# Mutating an antibody Fv against the molybdopterin synthase sulfur carrier subunit

The target is the molybdopterin synthase sulfur carrier subunit: MIKVLFFAQIREIIGESSLELQAQGQSISELLRNLSQRNSRFALALQDKKVLCSVNKVLVDELYIIQDGDEVAFFPPVTGG

The starting Fv, with VH and VL each numbered sequentially: VH: QVQLVQSGGGVVQPGRSLKLSCLASGYTRVVISSNWVKQRPGRGLEWIGRIMPKKDTTHYNQDFKDRFTISRDKSKNTLYLQMNSLRPEDTAVYYCARMGLFSIDDWGQGTLVTVSS VL: DIQMTQSPSTLSASVGDRVTITCKASENISDALSWYQQKPGKAPKLLIYGADFLETGVPSRFSGSGSGTDFTLTISSLQPDDFATYYCGQHYSLVLTFGQGTKVEVK

A model of the two together, with the target as the first chain:
Amino acid sequence: MIKVLFFAQIREIIGESSLELQAQGQSISELLRNLSQRNSRFALALQDKKVLCSVNKVLVDELYIIQDGDEVAFFPPVTGG
Amino acid sequence: QVQLVQSGGGVVQPGRSLKLSCLASGYTRVVISSNWVKQRPGRGLEWIGRIMPKKDTTHYNQDFKDRFTISRDKSKNTLYLQMNSLRPEDTAVYYCARMGLFSIDDWGQGTLVTVSS
Amino acid sequence: DIQMTQSPSTLSASVGDRVTITCKASENISDALSWYQQKPGKAPKLLIYGADFLETGVPSRFSGSGSGTDFTLTISSLQPDDFATYYCGQHYSLVLTFGQGTKVEVK
């Protein structure tokens, strides 16, 4: 079981801040594909190649292989901080 | 287990200078910026400024811009706050703080600076 | 700069009370809002990030809500360890700002 977090306009478009699902052994690219197929809001929110991903607050690329208990976050590029 | 260990504080006379240090260790997470935060006795948190990795670009709260300078030594993993022309109202605890992807994830233990005659 | 206004400034409560603290931003900050707890003589500690995500190791009686300009921190049943000062902070802009703080003290 992993937790998937959404931030900013991704959260707003999807209408949810987080969800839990089984994705152990999948790559981030496979997870993105599967999430985008859930409904049109997910597809719209995640279609942009500028969407960034982190696992446990560490930036990862689409080749990262998800582990059980991971916290996966999707967020747009930001300049704040 | 990131740790931010601060040093360099103390008691100084008005008009003098002081340089604070913040050593980082145990590190794995993304750092968007390294920051200094002031807290006067019994008061809230006041952001001083930040330094961003790679180019060492700095941004300052205008209240501090003229007297305080943020720098770092990448080889020593150390963040600095140079404080010049110190005044009694600069008496405070100073925190180093690291901004991660979504929040300030790590705070140093704080360094007390006392400016008095 | 984005101003963050907390309410109340001081709150007297008893163990077991439900405590609610609000934070209002002067402009839309989406969900770029964190809550911090600070005890006397200690550094602030992260409680909530992304407006409603609980940081690892923080008790589940803490929760956050809101987006845009209006945010709330809730302690569902106050415990002795929860008497402290709470700050909201935003990182939507390049200039970080904090609320003035809310002191939760024994009634």

All structures and effects described here come from computational prediction, and none has been confirmed by experiment.

## 1. VL F53I

VL F53I leaves predicted binding about the same. In CDR-L2, the phenylalanine rests against target L5, F7 and S17. Isoleucine keeps L5 and F7 but no longer reaches S17, which suggests that covering the hydrophobic pair matters more than having a ring. The starting design remains the baseline.

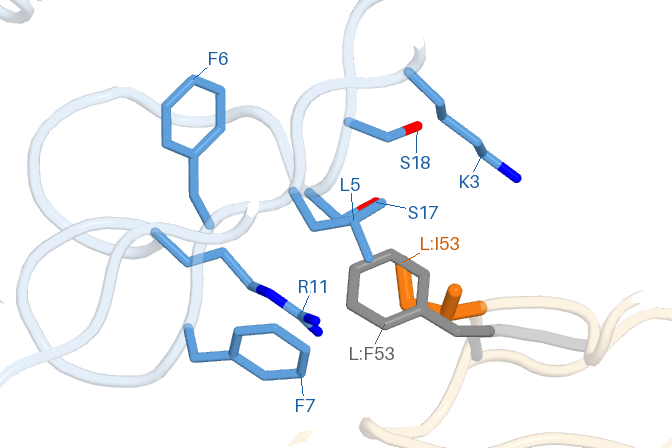
VL F53I near target L5, F7 and S17, with the old side chain in gray, the new one in orange and target residues in blue. In every panel, a dashed line is a polar contact in that particular model; the text goes by what most predictions agree on, which may be fewer bonds.

## 2. VL D31N

With VL D31N, predicted affinity falls sharply. This CDR-L1 aspartate lies against target F7 and R11, hydrogen bonds to the A8 backbone and forms a salt bridge with R11. The mutant cannot be placed confidently on the target. Asparagine has nearly the same shape but no charge, so the lost salt bridge is the likely cause. The mutation is dropped.

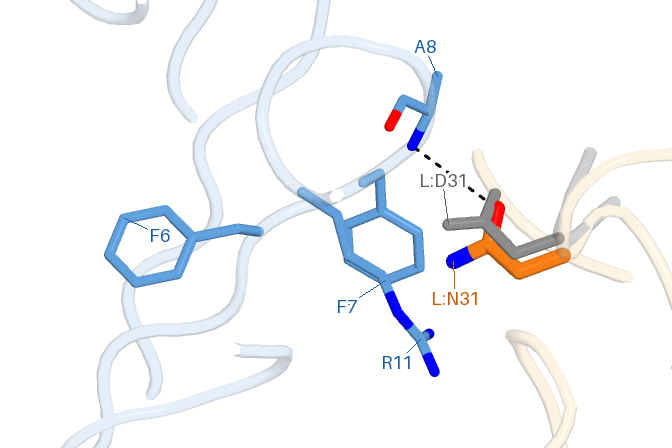
VL D31N with target F7, A8 and R11.

## 3. VH L101A

VH L101A is predicted to weaken binding greatly. The leucine in CDR-H3 fits against target K57, L59 and F75, and without it no reliable binding arrangement emerges. A methyl group is probably too small to cover this largely nonpolar surface. Leucine stays.

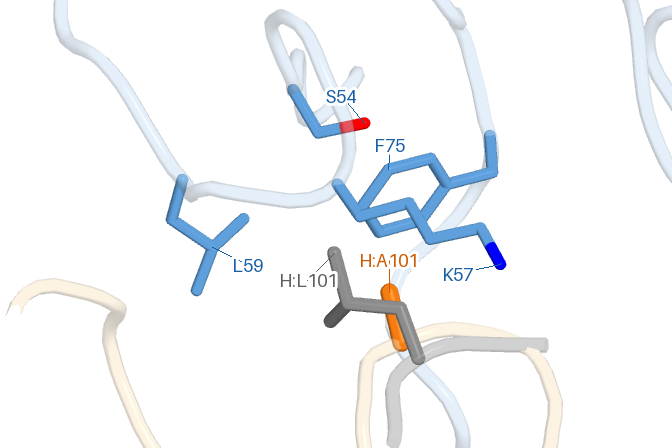
VH L101A with target K57, L59 and F75.

## 4. VH T28W

VH T28W makes no appreciable difference to predicted affinity. The CDR-H1 threonine only grazes target V58, and tryptophan finds no consistent partner. Extra bulk seems to offer little at this edge, and the baseline is unchanged.

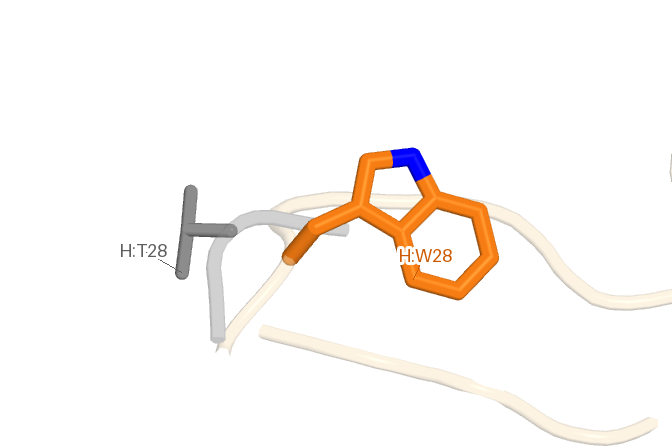
VH T28W, with no target residue close enough to be drawn.

## 5. VL Y49W

The design with VL Y49W is predicted to bind much worse. This framework tyrosine sits against target L5, F7 and K57 and hydrogen bonds to E71. Tryptophan touches all of them but loses the hydrogen bond, while VH F102 gains contact with K57. The added packing apparently cannot replace a well-placed hydroxyl, so tyrosine is kept.

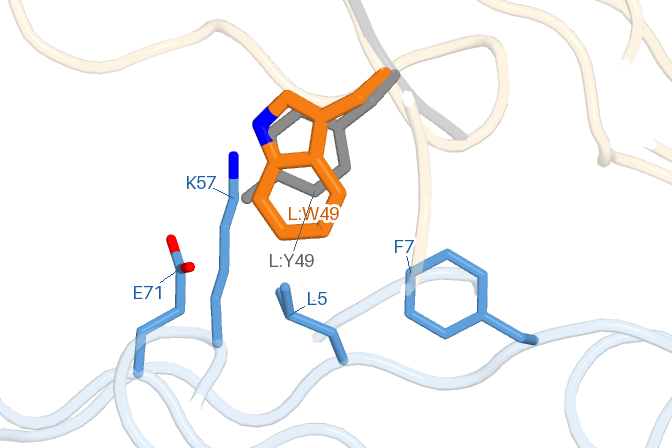
VL Y49W with target L5, F7, K57 and E71.

## 6. VH D105G

VH D105G is predicted to impair binding. The CDR-H3 aspartate forms a salt bridge with target K57, whereas glycine makes no lasting contact. Losing that charge pair is the simplest explanation, although glycine may also loosen the loop. The baseline stands.

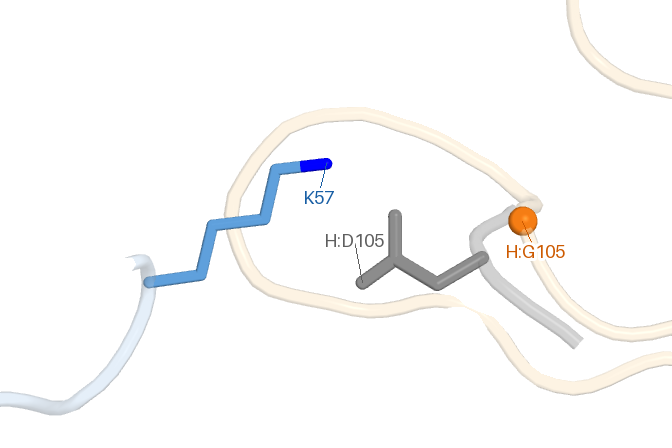
VH D105G with target K57.

## 7. VH S33G + VH F102A + VL F53H

Under VH S33G + VH F102A + VL F53H, the modelled interaction gets far weaker. In the baseline, VH S33 brushes target G81, VH F102 nestles against F7, A73 and F75, and VL F53 covers L5, F7 and S17. The mutant's placement is too uncertain to read new contacts. Stripping nonpolar surface from around target F7 is a plausible cause, but the effects cannot be separated. None of the mutations is kept.

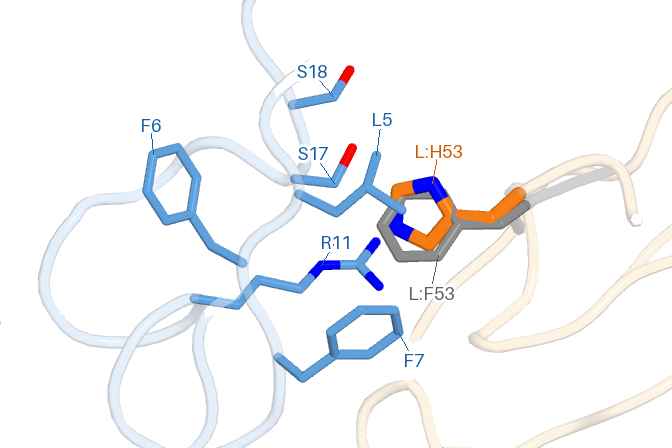
VL F53H with target L5, F7, R11 and S17.

## 8. VH M52K

Predicted affinity rises with VH M52K. Neither methionine nor lysine at this CDR-H2 position touches the target consistently, so the contacts do not explain the gain. This design becomes the baseline.

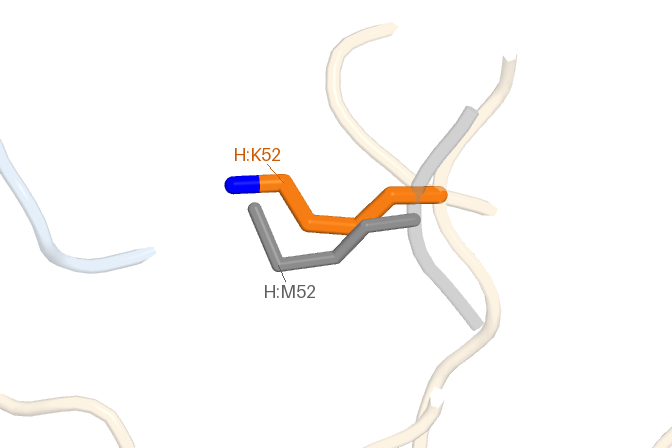
VH M52K, with no target residue near enough to appear.

## 9. VH F102P + VL Y49T + VL F53S

VH F102P + VL Y49T + VL F53S is predicted to impair binding severely. All the replaced rings contact target F7. VH F102 also covers A73 and F75, VL Y49 meets K57 and bonds to E71, and VL F53 now reaches L5, R11 and S17. The smaller residues yield no dependable model of the complex. Dismantling the aromatic cluster probably accounts for this, though no single mutation can be blamed. The baseline holds.

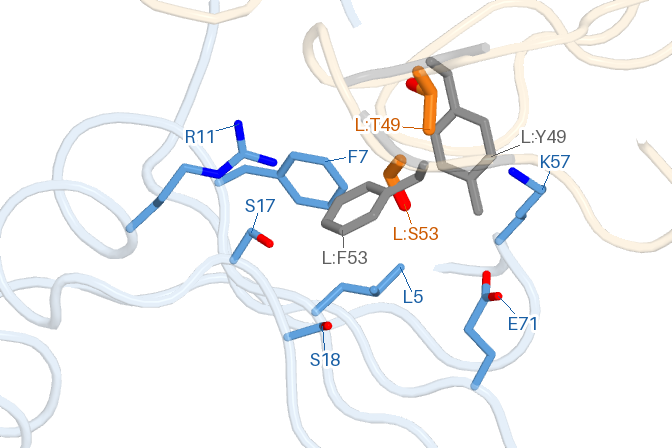
VL F53S + VL Y49T with target L5, F7, R11, S17, K57 and E71.

## 10. VL Y49W

On the baseline carrying VH M52K, VL Y49W is predicted to weaken binding. Tyrosine here contacts target F7 and K57 and hydrogen bonds to E71. Tryptophan adds contact with L5 but merely leans on E71. The penalty is milder than in design 5, yet the same bond is lost, supporting the inference that the hydroxyl matters. Tyrosine again stays.

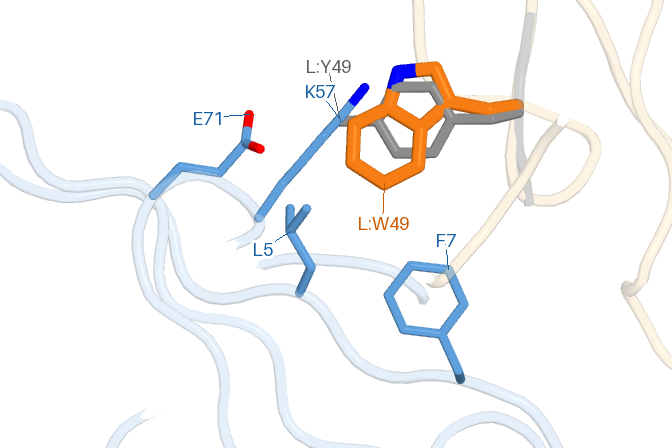
VL Y49W beside target L5, F7, K57 and E71.

## 11. VH M99F

With VH M99F, the modelled interaction is essentially unchanged. Either side chain at this CDR-H3 position rests on G81, the target's last residue. Elsewhere, VL S30 gains a hydrogen bond to target E12, while G81 loses its backbone bond with VL H91 and its contact with VL L96. These shifts may cancel out. The mutation is not adopted here.

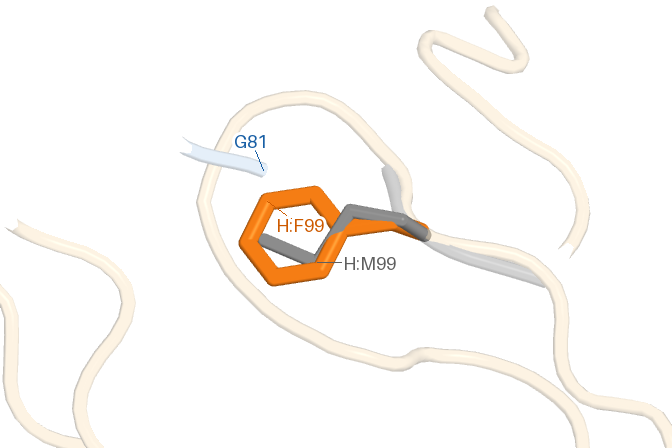
VH M99F with target G81.

## 12. VL F53W

Predicted affinity falls with VL F53W. Phenylalanine contacts target L5, F7, R11 and S17. Tryptophan keeps only L5 of these, touching K3 and S18 instead and hydrogen bonding to E71. VH V30 also loses contact with target V58. Since isoleucine kept F7 and was tolerated, the larger ring's departure from F7 may be what costs. Phenylalanine is retained.

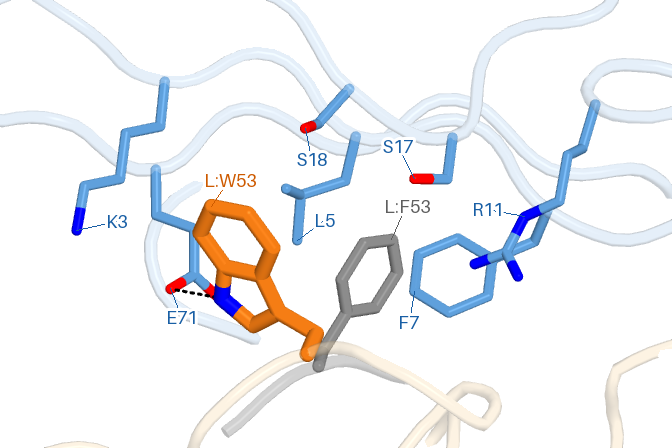
VL F53W with target K3, L5, F7, R11, S17, S18 and E71.

## 13. VL S93T

VL S93T is predicted to bind about as well as the baseline. Both small hydroxyl residues in CDR-L3 only skim target G80 and G81, so the extra methyl seems to have little to act on. Serine stays.

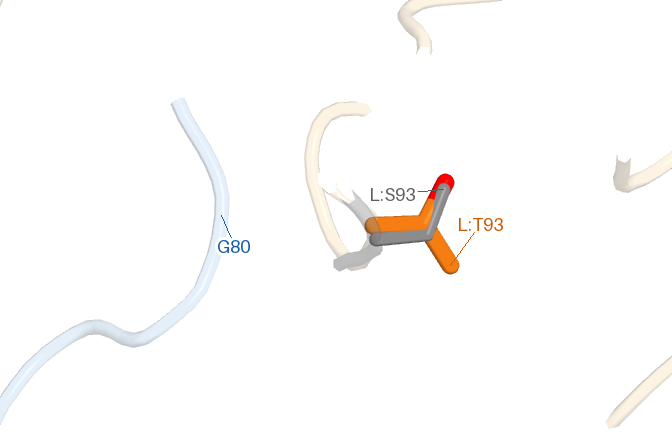
VL S93T with target G80.

## 14. VH R50K

VH R50K is predicted to strengthen binding. Like arginine, lysine at this CDR-H2 position lies against target G81 and hydrogen bonds to its backbone. The differences are nearby: VH I32 now touches G81, and VL S93 forms a backbone hydrogen bond with it. The slimmer side chain may let the target's tail settle more closely while keeping a positive charge near its end. This is the new baseline.

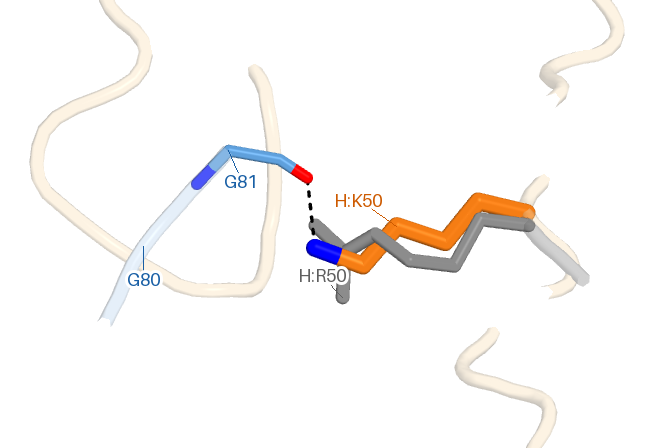
VH R50K with target G80 and G81.

## 15. VH V30S + VH M99F + VL H91G

With VH V30S + VH M99F + VL H91G, the modelled interaction gets stronger. In CDR-H1, valine simply touches target L59, whereas serine makes a backbone-to-backbone hydrogen bond with K57 and also bonds to the L59 backbone. VH F99 still rests on target G81, and VL G91 preserves the histidine's backbone bond to it, although VL S93 loses its own.

The new CDR-H1 bonds are an attractive explanation, and VH M99F alone was neutral on an earlier baseline. However, neither VH V30S nor VL H91G is tested alone, so the credit belongs to the set. All three enter the baseline.

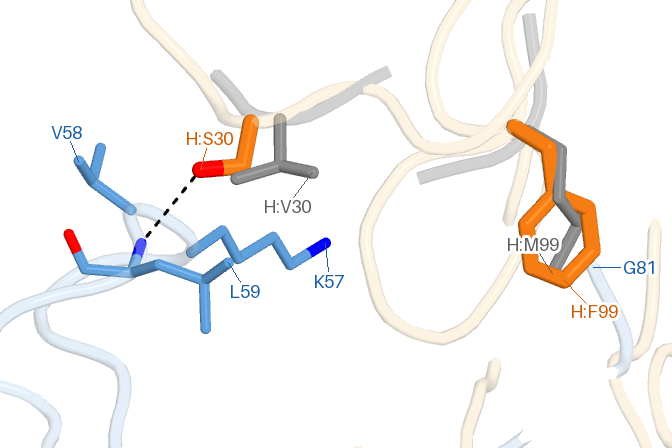
VH V30S + VH M99F with target K57, V58, L59 and G81.

## 16. VL S93T

On this baseline, VL S93T leaves predicted affinity roughly level. Serine and threonine again make only glancing contact with target G80 and G81, consistent with a position that accepts either. The baseline keeps serine.

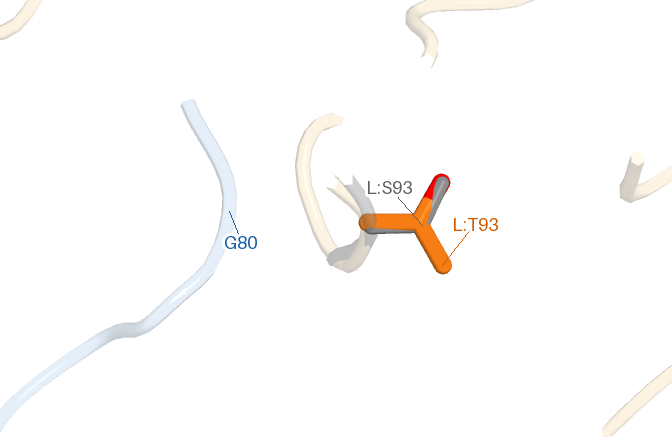
VL S93T beside target G80.

## 17. VH S30Q + VL F53V + VL G91Y

The design with VH S30Q + VL F53V + VL G91Y is predicted to bind worse. VH Q30 touches target L59 but lacks serine's bonds to the K57 and L59 backbone. VL V53 keeps L5 and F7 while giving up R11 and S17, and VL Y91 retains the backbone bond to G81. VH L101 also trades target F75 for V58. The lost bonds and displaced leucine could each contribute, but neither is isolated. These mutations are discarded.

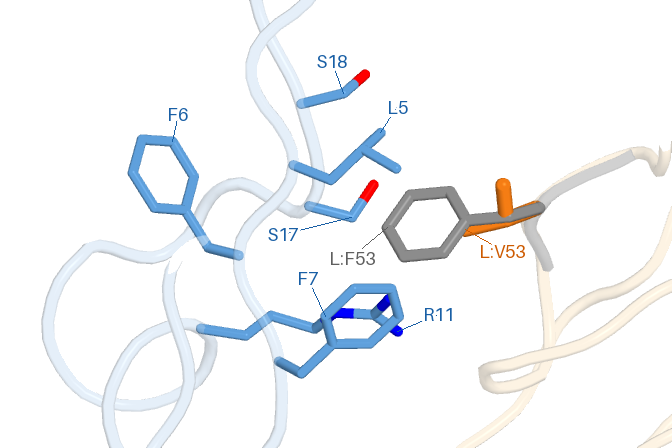
VL F53V with target L5, F7, R11 and S17.

## What the predictions favor

The best design is design 15, which carries VH V30S + VH R50K + VH M52K + VH M99F + VL H91G. It is predicted to bind far better than the start, with a confidently modelled interface.

Its sequence: VH: QVQLVQSGGGVVQPGRSLKLSCLASGYTRSVISSNWVKQRPGRGLEWIGKIKPKKDTTHYNQDFKDRFTISRDKSKNTLYLQMNSLRPEDTAVYYCARFGLFSIDDWGQGTLVTVSS VL: DIQMTQSPSTLSASVGDRVTITCKASENISDALSWYQQKPGKAPKLLIYGADFLETGVPSRFSGSGSGTDFTLTISSLQPDDFATYYCGQGYSLVLTFGQGTKVEVK

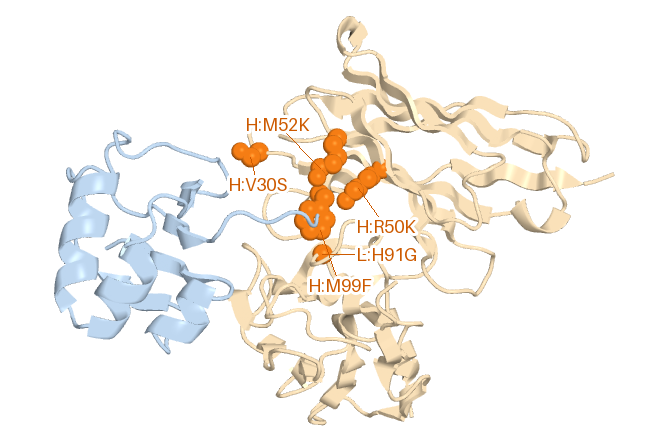
The whole final complex, with the target in pale blue, the binder in pale orange and side chains that differ from the start as orange spheres.

The predictions favor substantial nonpolar side chains over the target's hydrophobic surface: leucine at VH 101 against L59 and F75, and phenylalanine at VH 102 against F7, A73 and F75, though the latter is changed only in combinations. VL 53 covers L5 and F7 about equally well with phenylalanine or isoleucine. VL 49 prefers tyrosine, which joins packing to a hydrogen bond with target E71.

The target's basic residues call for acidic partners. VL D31 and VL D52 pair with R11, and VH D105 and VL E55 with K57. Of these, VL D31 and VH D105 have direct support from single mutations.

At the target's tail, lysine is favored over arginine at VH 50, with the VL 91 backbone also holding G81. Serine at VH 30 bonds to the target backbone at K57 and L59, as part of a favorable set with VH F99 and VL G91. Lysine at VH 52 helps for reasons the contacts do not reveal.

The changes to avoid are removing the charge at VL 31 or VH 105, shrinking VH L101 to alanine, stripping several rings from around target F7 at once, and placing tryptophan at VL 49 or VL 53.